A histidine, set beside a lysine on a helix, marks the site considered here on a response regulator from Spirosomataceae. The binder is an antibody Fv. All structures are computed, and every effect on binding is judged from those models rather than measured.

Target sequence: MTSPIHILLIDDDEDDIALFEIALRDHSFPIRLSTLTDGDEVIDYLAETPTQPDLIFLDLNMPRMHGRDVLLALKHTLTAPSRRIFVLSTSSSPEDAAFCLANGAEQFLTKPASHTLLREMLAQILDKVSN

Starting binder: VH: QVQLQQSGAELVKPGASVKLSCKASGYDFKFTLFYWVKQRPGQGLEWIGEIFPYKGKANFNEKFKSKATLTVDKSSSTAYMQLSSLTSEDSAVYYCTRYSYESYWGQGTLVTVSA VL: DIQMTQSPASLSVSVGETVTITCRASENINGALAWYQQKQGKSPQLLVYAAIILADGVPSRFSGSGSGTQYSLKINSLQSEDFGSYYCQHSKNVPATFGGGTKLEIK

Computed backbone of the complex, before any changes:
Amino acid sequence: MTSPIHILLIDDDEDDIALFEIALRDHSFPIRLSTLTDGDEVIDYLAETPTQPDLIFLDLNMPRMHGRDVLLALKHTLTAPSRRIFVLSTSSSPEDAAFCLANGAEQFLTKPASHTLLREMLAQILDKVSN
Amino acid sequence: QVQLQQSGAELVKPGASVKLSCKASGYDFKFTLFYWVKQRPGQGLEWIGEIFPYKGKANFNEKFKSKATLTVDKSSSTAYMQLSSLTSEDSAVYYCTRYSYESYWGQGTLVTVSA
Amino acid sequence: DIQMTQSPASLSVSVGETVTITCRASENINGALAWYQQKQGKSPQLLVYAAIILADGVPSRFSGSGSGTQYSLKINSLQSEDFGSYYCQHSKNVPATFGGGTKLEIK
Repeated sequence: MTSPIHILLIDDDEDDIALFEIALRDHSFPIRLSTLTDGDEVIDYLAETPTQPDLIFLDLNMPRMHGRDVLLALKHTLTAPSRRIFVLSTSSSPEDAAFCLANGAEQFLTKPASHTLLREMLAQILDKVSN
Repeated sequence: QVQLQQSGAELVKPGASVKLSCKASGYDFKFTLFYWVKQRPGQGLEWIGEIFPYKGKANFNEKFKSKATLTVDKSSSTAYMQLSSLTSEDSAVYYCTRYSYESYWGQGTLVTVSA
Repeated sequence: DIQMTQSPASLSVSVGETVTITCRASENINGALAWYQQKQGKSPQLLVYAAIILADGVPSRFSGSGSGTQYSLKINSLQSEDFGSYYCQHSKNVPATFGGGTKLEIK
């Protein structure tokens, strides 16, 4: 695939966004990253963007529209075969995991404690998608 | 308070159409999926279809695809279901419910189809 | 379409007993399953969502379990207010079909 992998990150924490950007650097294939810090903007963004994301990473804990509500809105808005949603959260709650997996998340991922672990986690996900 | 208030009971003749309403209050109507559900007397629940108010996209159980039409009015936070070509098999209580981890149901609307 | 097979269709039990109701999905639904209670003449009310999560305000004597195609609702120490009908529903895809229901009668 010669086109970049388009990733949409939905997270209101600028420090987490910065860590995510750094963890994506130096991959062997091109990556385009879009970010949204406000969950209630997500549906309008997806309706208006000329290029749909290949992967969506969603944080659960957002102040104005909780990530659970965003996930539900995405489940109905997206046609199931086109988009892949990964929840990336500080939570390790079995209930949060159960909710997300039941409602269209491909994986529920606890945010790693270190940049190195985050880079490795993202590399594994991206390797599977690029096949 | 989240509330779903449904329109009143309907007595209609076979072959007619009826339009049922479900007015939502106490939350953001735009991004919450609505289900419509049928229950005949003494029977179980049947899922009719869903509508997402943001763009008014509806999906249906194939059984009801030619029977039901779903619409929304975002300005009044109201969902509608029209039932067409009514027969005695359409006599039932019809519920609207919001799909969420906080599920709320309307009180139901009784439709009676009688010659 | 995913078919939901719910059993038993009815039960007659005494207060204080433990009851288990089951639902089988015709294909994997990844825990996208809810349980509802409907008392006579009332609207259904959510008990459990995502197969295992108890809805707010529901007594802890209720619990959901299961994965894949097999799911259960358990009621420990049945109370007189628990009589009524119970339904499962999947939300994996369209149509979001219900199980056939279980009528729970208290002796």

Numbering runs sequentially along each chain. Binder residues are marked heavy or light, and all others belong to the target. Each mutant is made from, and compared with, the parent, meaning the best design so far.

Does heavy Y101→E weaken or strengthen association with the target? It is predicted to weaken it greatly. In CDR-H3, the tyrosine lies against R68, L72 and F99 and hydrogen-bonds to D69. The mutant has no reliable pose. Glutamate probably fails by giving up the ring's contacts and bringing negative charge near D69.

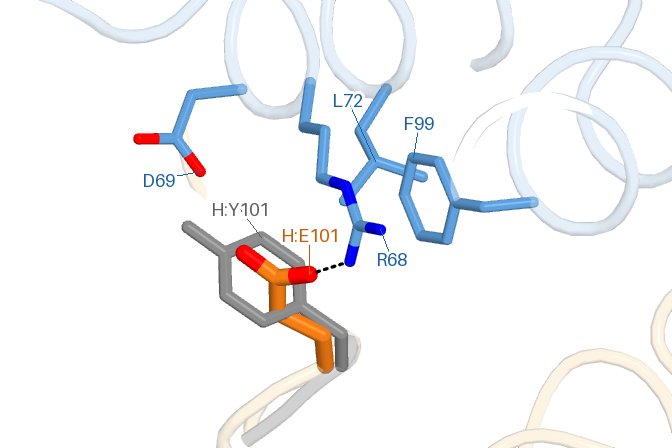
Heavy Y101→E beside R68, D69, L72 and F99, with the old side chain gray, the new one orange and target residues blue. The close-ups each come from a single predicted structure, whose polar contacts are dashed; the description keeps to bonds found in a majority of the models.

Does heavy Y54→N disrupt the association? Yes, severely, according to the prediction. This CDR-H2 tyrosine rests against I43 and D44 and hydrogen-bonds to the latter. The mutant cannot be placed with confidence. Asparagine can form hydrogen bonds too, but it likely offers too little nonpolar surface to cover I43.

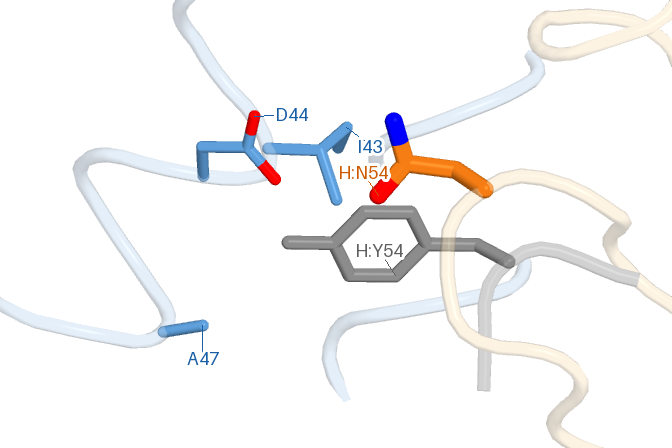
Heavy Y54→N with I43, D44 and A47.

If we make heavy Y99→W, do we lose affinity? Yes, predicted affinity falls sharply. This CDR-H3 tyrosine contacts L72 and hydrogen-bonds to K75 and N103. No trustworthy complex emerges with tryptophan, whose double ring may be too bulky here.

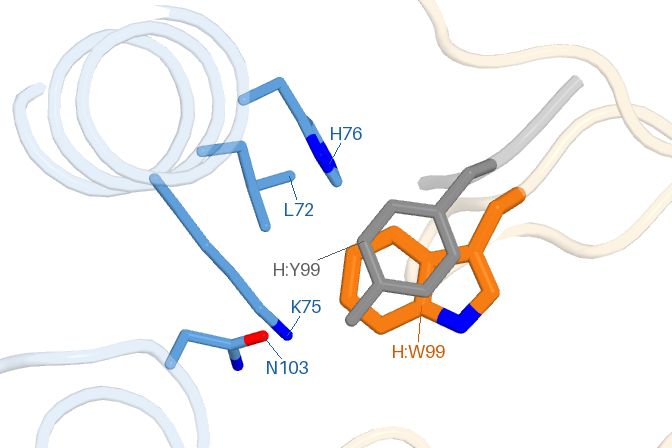
Heavy Y99→W with L72, K75, H76 and N103.

What effect does light I52→Y have on affinity? Computed affinity decreases greatly. The isoleucine, in CDR-L2, sits against A98, and the mutant's placement is uncertain. A long aromatic side chain may not fit where a compact one meets the helix.

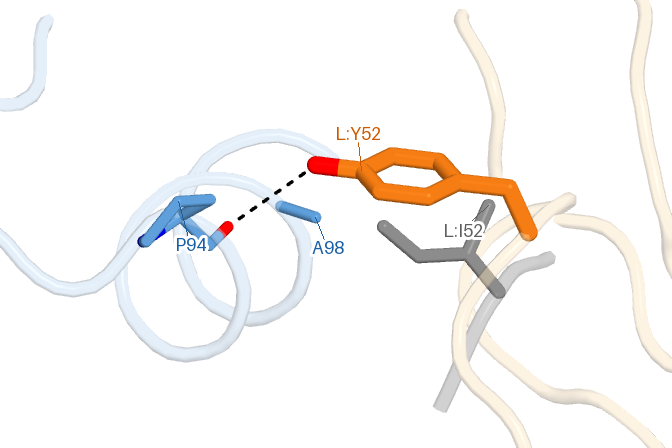
Light I52→Y with P94 and A98.

Does light Y49→N weaken the interaction? No, the modelled interaction is about as strong as before. This framework tyrosine hydrogen-bonds to R68 and leans on F99, whereas asparagine only grazes F99. Elsewhere, heavy Y99 loses its bonds to K75 and N103, heavy F31 trades I43 for D40, heavy K55 meets I43, and heavy S100 bonds to D69. These gains may offset the losses. The parent stays.

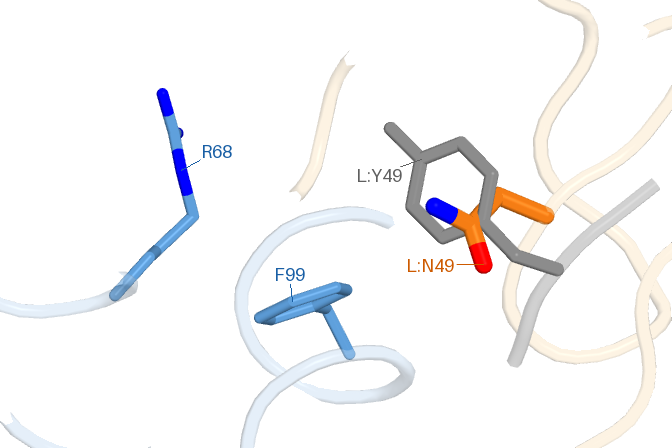
Light Y49→N with R68 and F99.

With light N30→Y, is binding tightened or loosened? Much loosened, by the look of the prediction. The CDR-L1 asparagine only brushes L101 and A102, yet the mutant has no dependable pose. Such faint contacts do not explain the loss, though the ring may be hard to accommodate.

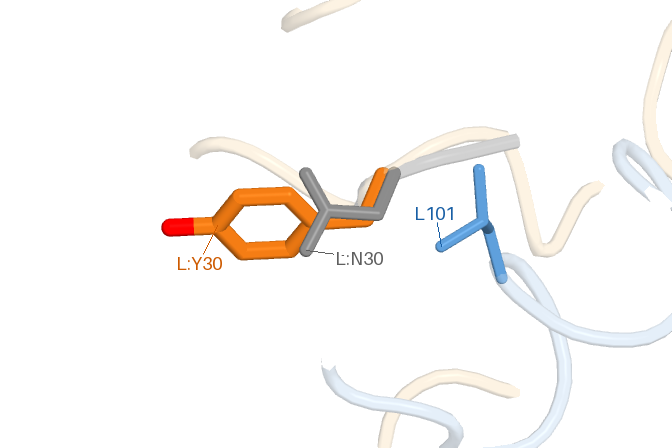
Light N30→Y with L101.

Does light G31→Y weaken or strengthen the association? It strengthens it in the model. The CDR-L1 glycine hardly reaches A102, while tyrosine lies against A98 and L101. Light A50 also gains contacts with A98 and F99, and light I52 with E95. The ring appears to cover vacant nonpolar surface and help seat the light chain. This mutant becomes the parent.

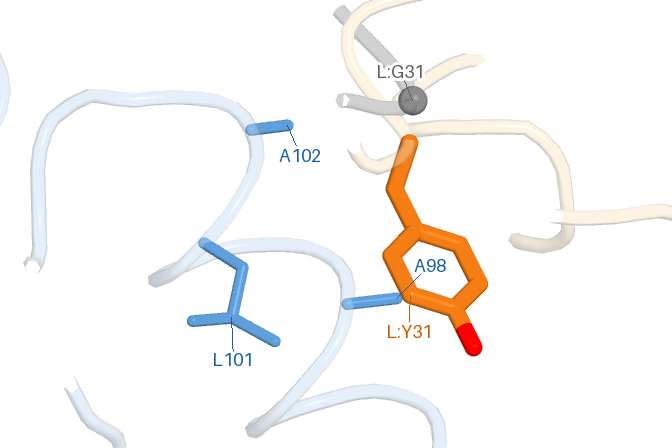
Light G31→Y with A98, L101 and A102.

Does light N30→L disrupt the association? No, predicted association is essentially unaffected. In place of asparagine's glancing contacts with L101 and A102, the mutant has a hydrogen bond between its backbone and that of A102. The leucine side chain itself seems to add little, and it is not kept.

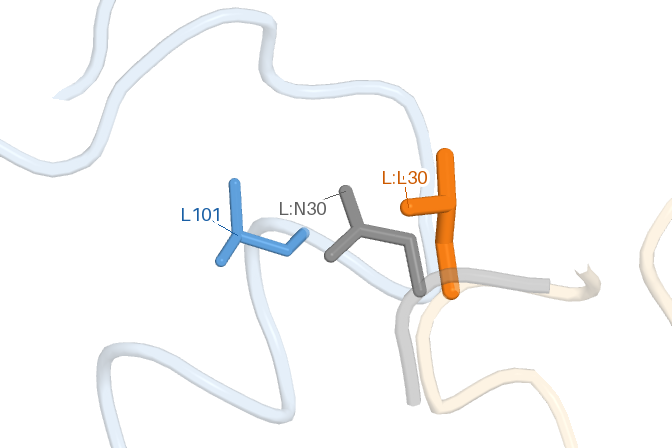
Light N30→L with L101.

If we make heavy Y99→Q, do we lose affinity? No, computed affinity holds about level. In this parent, the tyrosine touches H76 as well as L72 and still bonds to K75 and N103. Glutamine merely skims K75, H76 and N103, which suggests that the ring and its bonds bring little net benefit. The parent is unchanged.

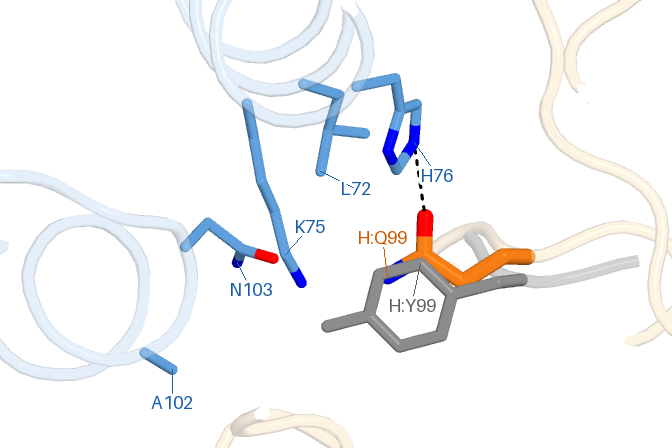
Heavy Y99→Q with L72, K75, H76, A102 and N103.

What does heavy Y99→F do to affinity? It has no discernible predicted effect. Phenylalanine keeps the contact with H76 but loses the one with L72 and, lacking a hydroxyl, both hydrogen bonds. Those bonds again look dispensable, and the substitution is not carried forward.

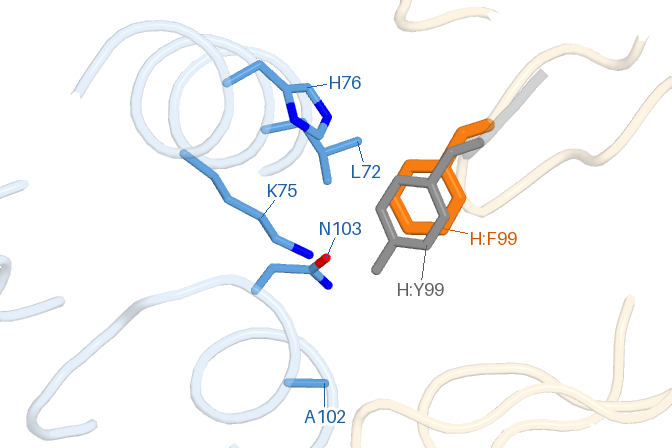
Heavy Y99→F with L72, K75, H76, A102 and N103.

Does light A50→V weaken the interaction? Yes, it is predicted to weaken it drastically. The CDR-L2 alanine nestles against A98 and F99, and with valine no convincing arrangement is found. Two extra methyl groups are probably too much for so close a fit.

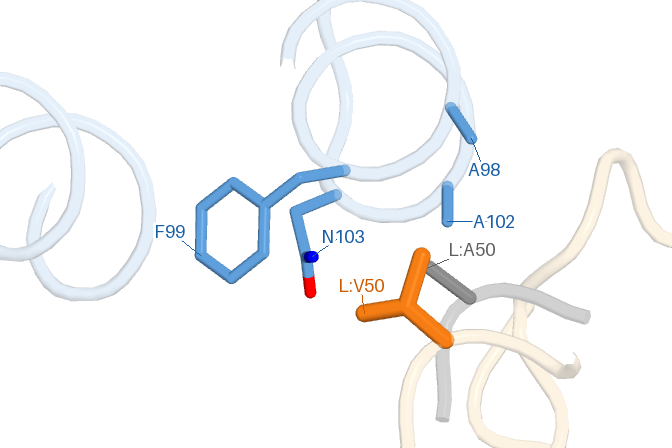
Light A50→V with A98, F99, A102 and N103.

With heavy Y54→R, is binding tightened or loosened? Greatly loosened, as modelled. In this parent the tyrosine contacts only I43. Arginine could in principle pair with D44, but the mutant yields no reliable complex. Taken with the asparagine result, this suggests that a ring against I43 matters more than a polar partner for D44.

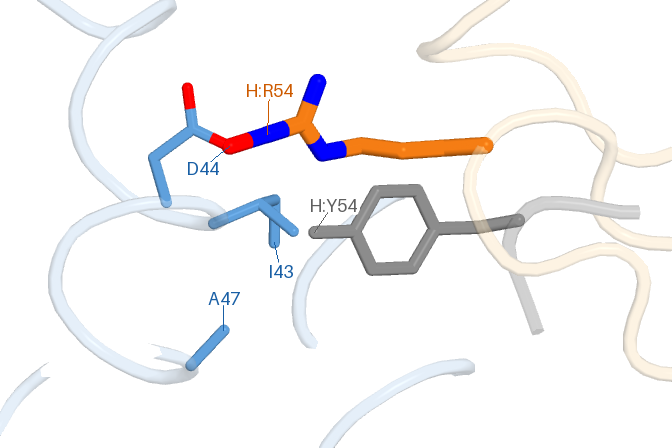
Heavy Y54→R with I43, D44 and A47.

Does light A32→Q weaken or strengthen the association? It weakens the computed association by a wide margin. This CDR-L1 alanine sits directly against A102, and the mutant's pose is unresolved. A gap suited to two methyl groups likely leaves no room for a long polar side chain.

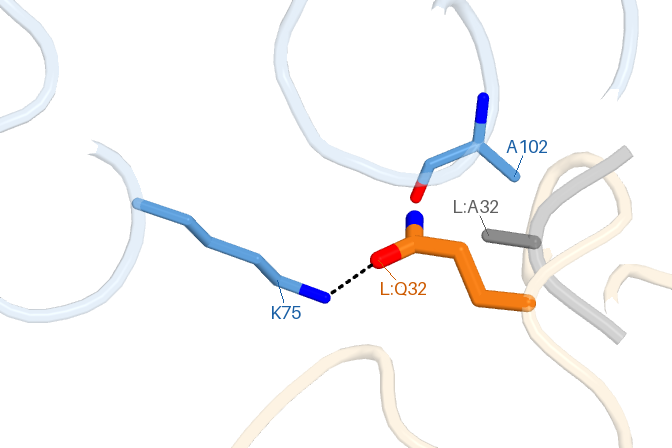
Light A32→Q with K75 and A102.

Does heavy Y99→E disrupt the association? No, association is predicted to improve. Glutamate gives up tyrosine's contacts with L72 and N103, but forms a salt bridge with K75 and a hydrogen bond to H76. The backbone of light S91 loses its bond to K75. Since the similarly sized but neutral glutamine brings no gain, charge is the likely cause. This mutant becomes the parent.

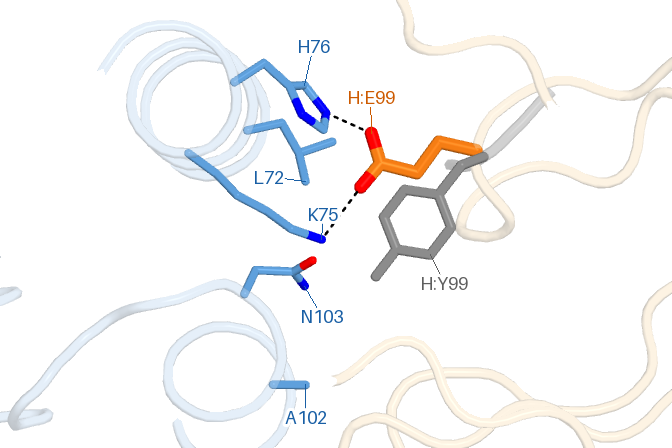
Heavy Y99→E with L72, K75, H76, A102 and N103.

If we make heavy F29→K, do we lose affinity? No, the model says we gain it. The CDR-H1 phenylalanine has no consistent contact with the target, whereas lysine forms a salt bridge with D69. Heavy F31 adds contacts with D69 and A73, while light Y49 loses its bond to R68. The new charge pair probably draws the loop toward the helix, and the substitution is kept.

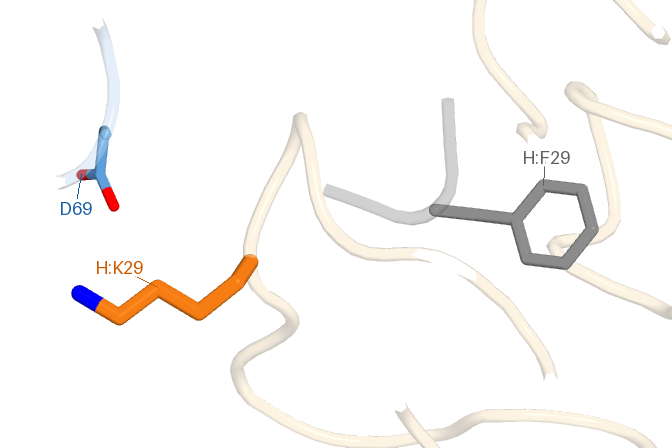
Heavy F29→K with D69, the old binder laid onto the new pose.

The best design overall carries light G31→Y + heavy Y99→E + heavy F29→K. Its interface is modelled with confidence, and its predicted binding is far better than the starting binder's.

Final binder: VH: QVQLQQSGAELVKPGASVKLSCKASGYDKKFTLFYWVKQRPGQGLEWIGEIFPYKGKANFNEKFKSKATLTVDKSSSTAYMQLSSLTSEDSAVYYCTRESYESYWGQGTLVTVSA VL: DIQMTQSPASLSVSVGETVTITCRASENINYALAWYQQKQGKSPQLLVYAAIILADGVPSRFSGSGSGTQYSLKINSLQSEDFGSYYCQHSKNVPATFGGGTKLEIK

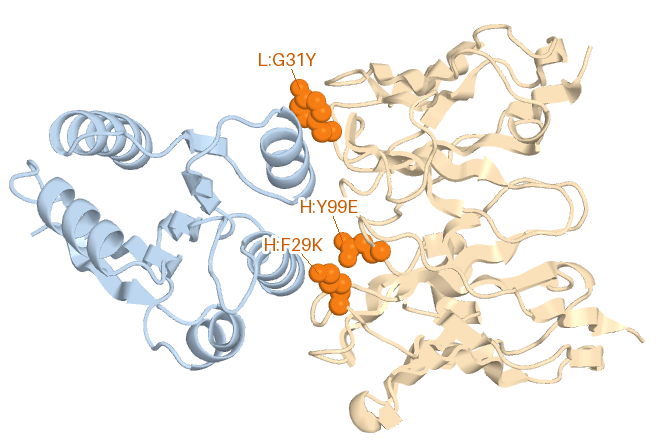
The whole final complex, with the target pale blue, the binder pale orange and side chains that differ from the start as orange spheres.

For this target, the predictions favor two complementary charges: an acid at heavy 99 for K75 and H76, and a lysine at heavy 29 for D69. They favor tyrosines at heavy 54 against I43, at heavy 101 against D69 and F99, and at light 31 over A98 and L101. Heavy F31, L33 and F52 supply further nonpolar contacts around I43, M65, A73 and H76, though these positions remain untested.

Where the light chain meets A98, F99 and A102, the models prefer compact side chains: alanine at light 32 and 50, and isoleucine at light 52. Light 49 tolerates asparagine and light 30 leucine, neither with any gain. The changes to avoid are added bulk at the compact positions, tyrosine at light 30, tryptophan at heavy 99, and polar or charged replacements for the rings at heavy 54 and 101.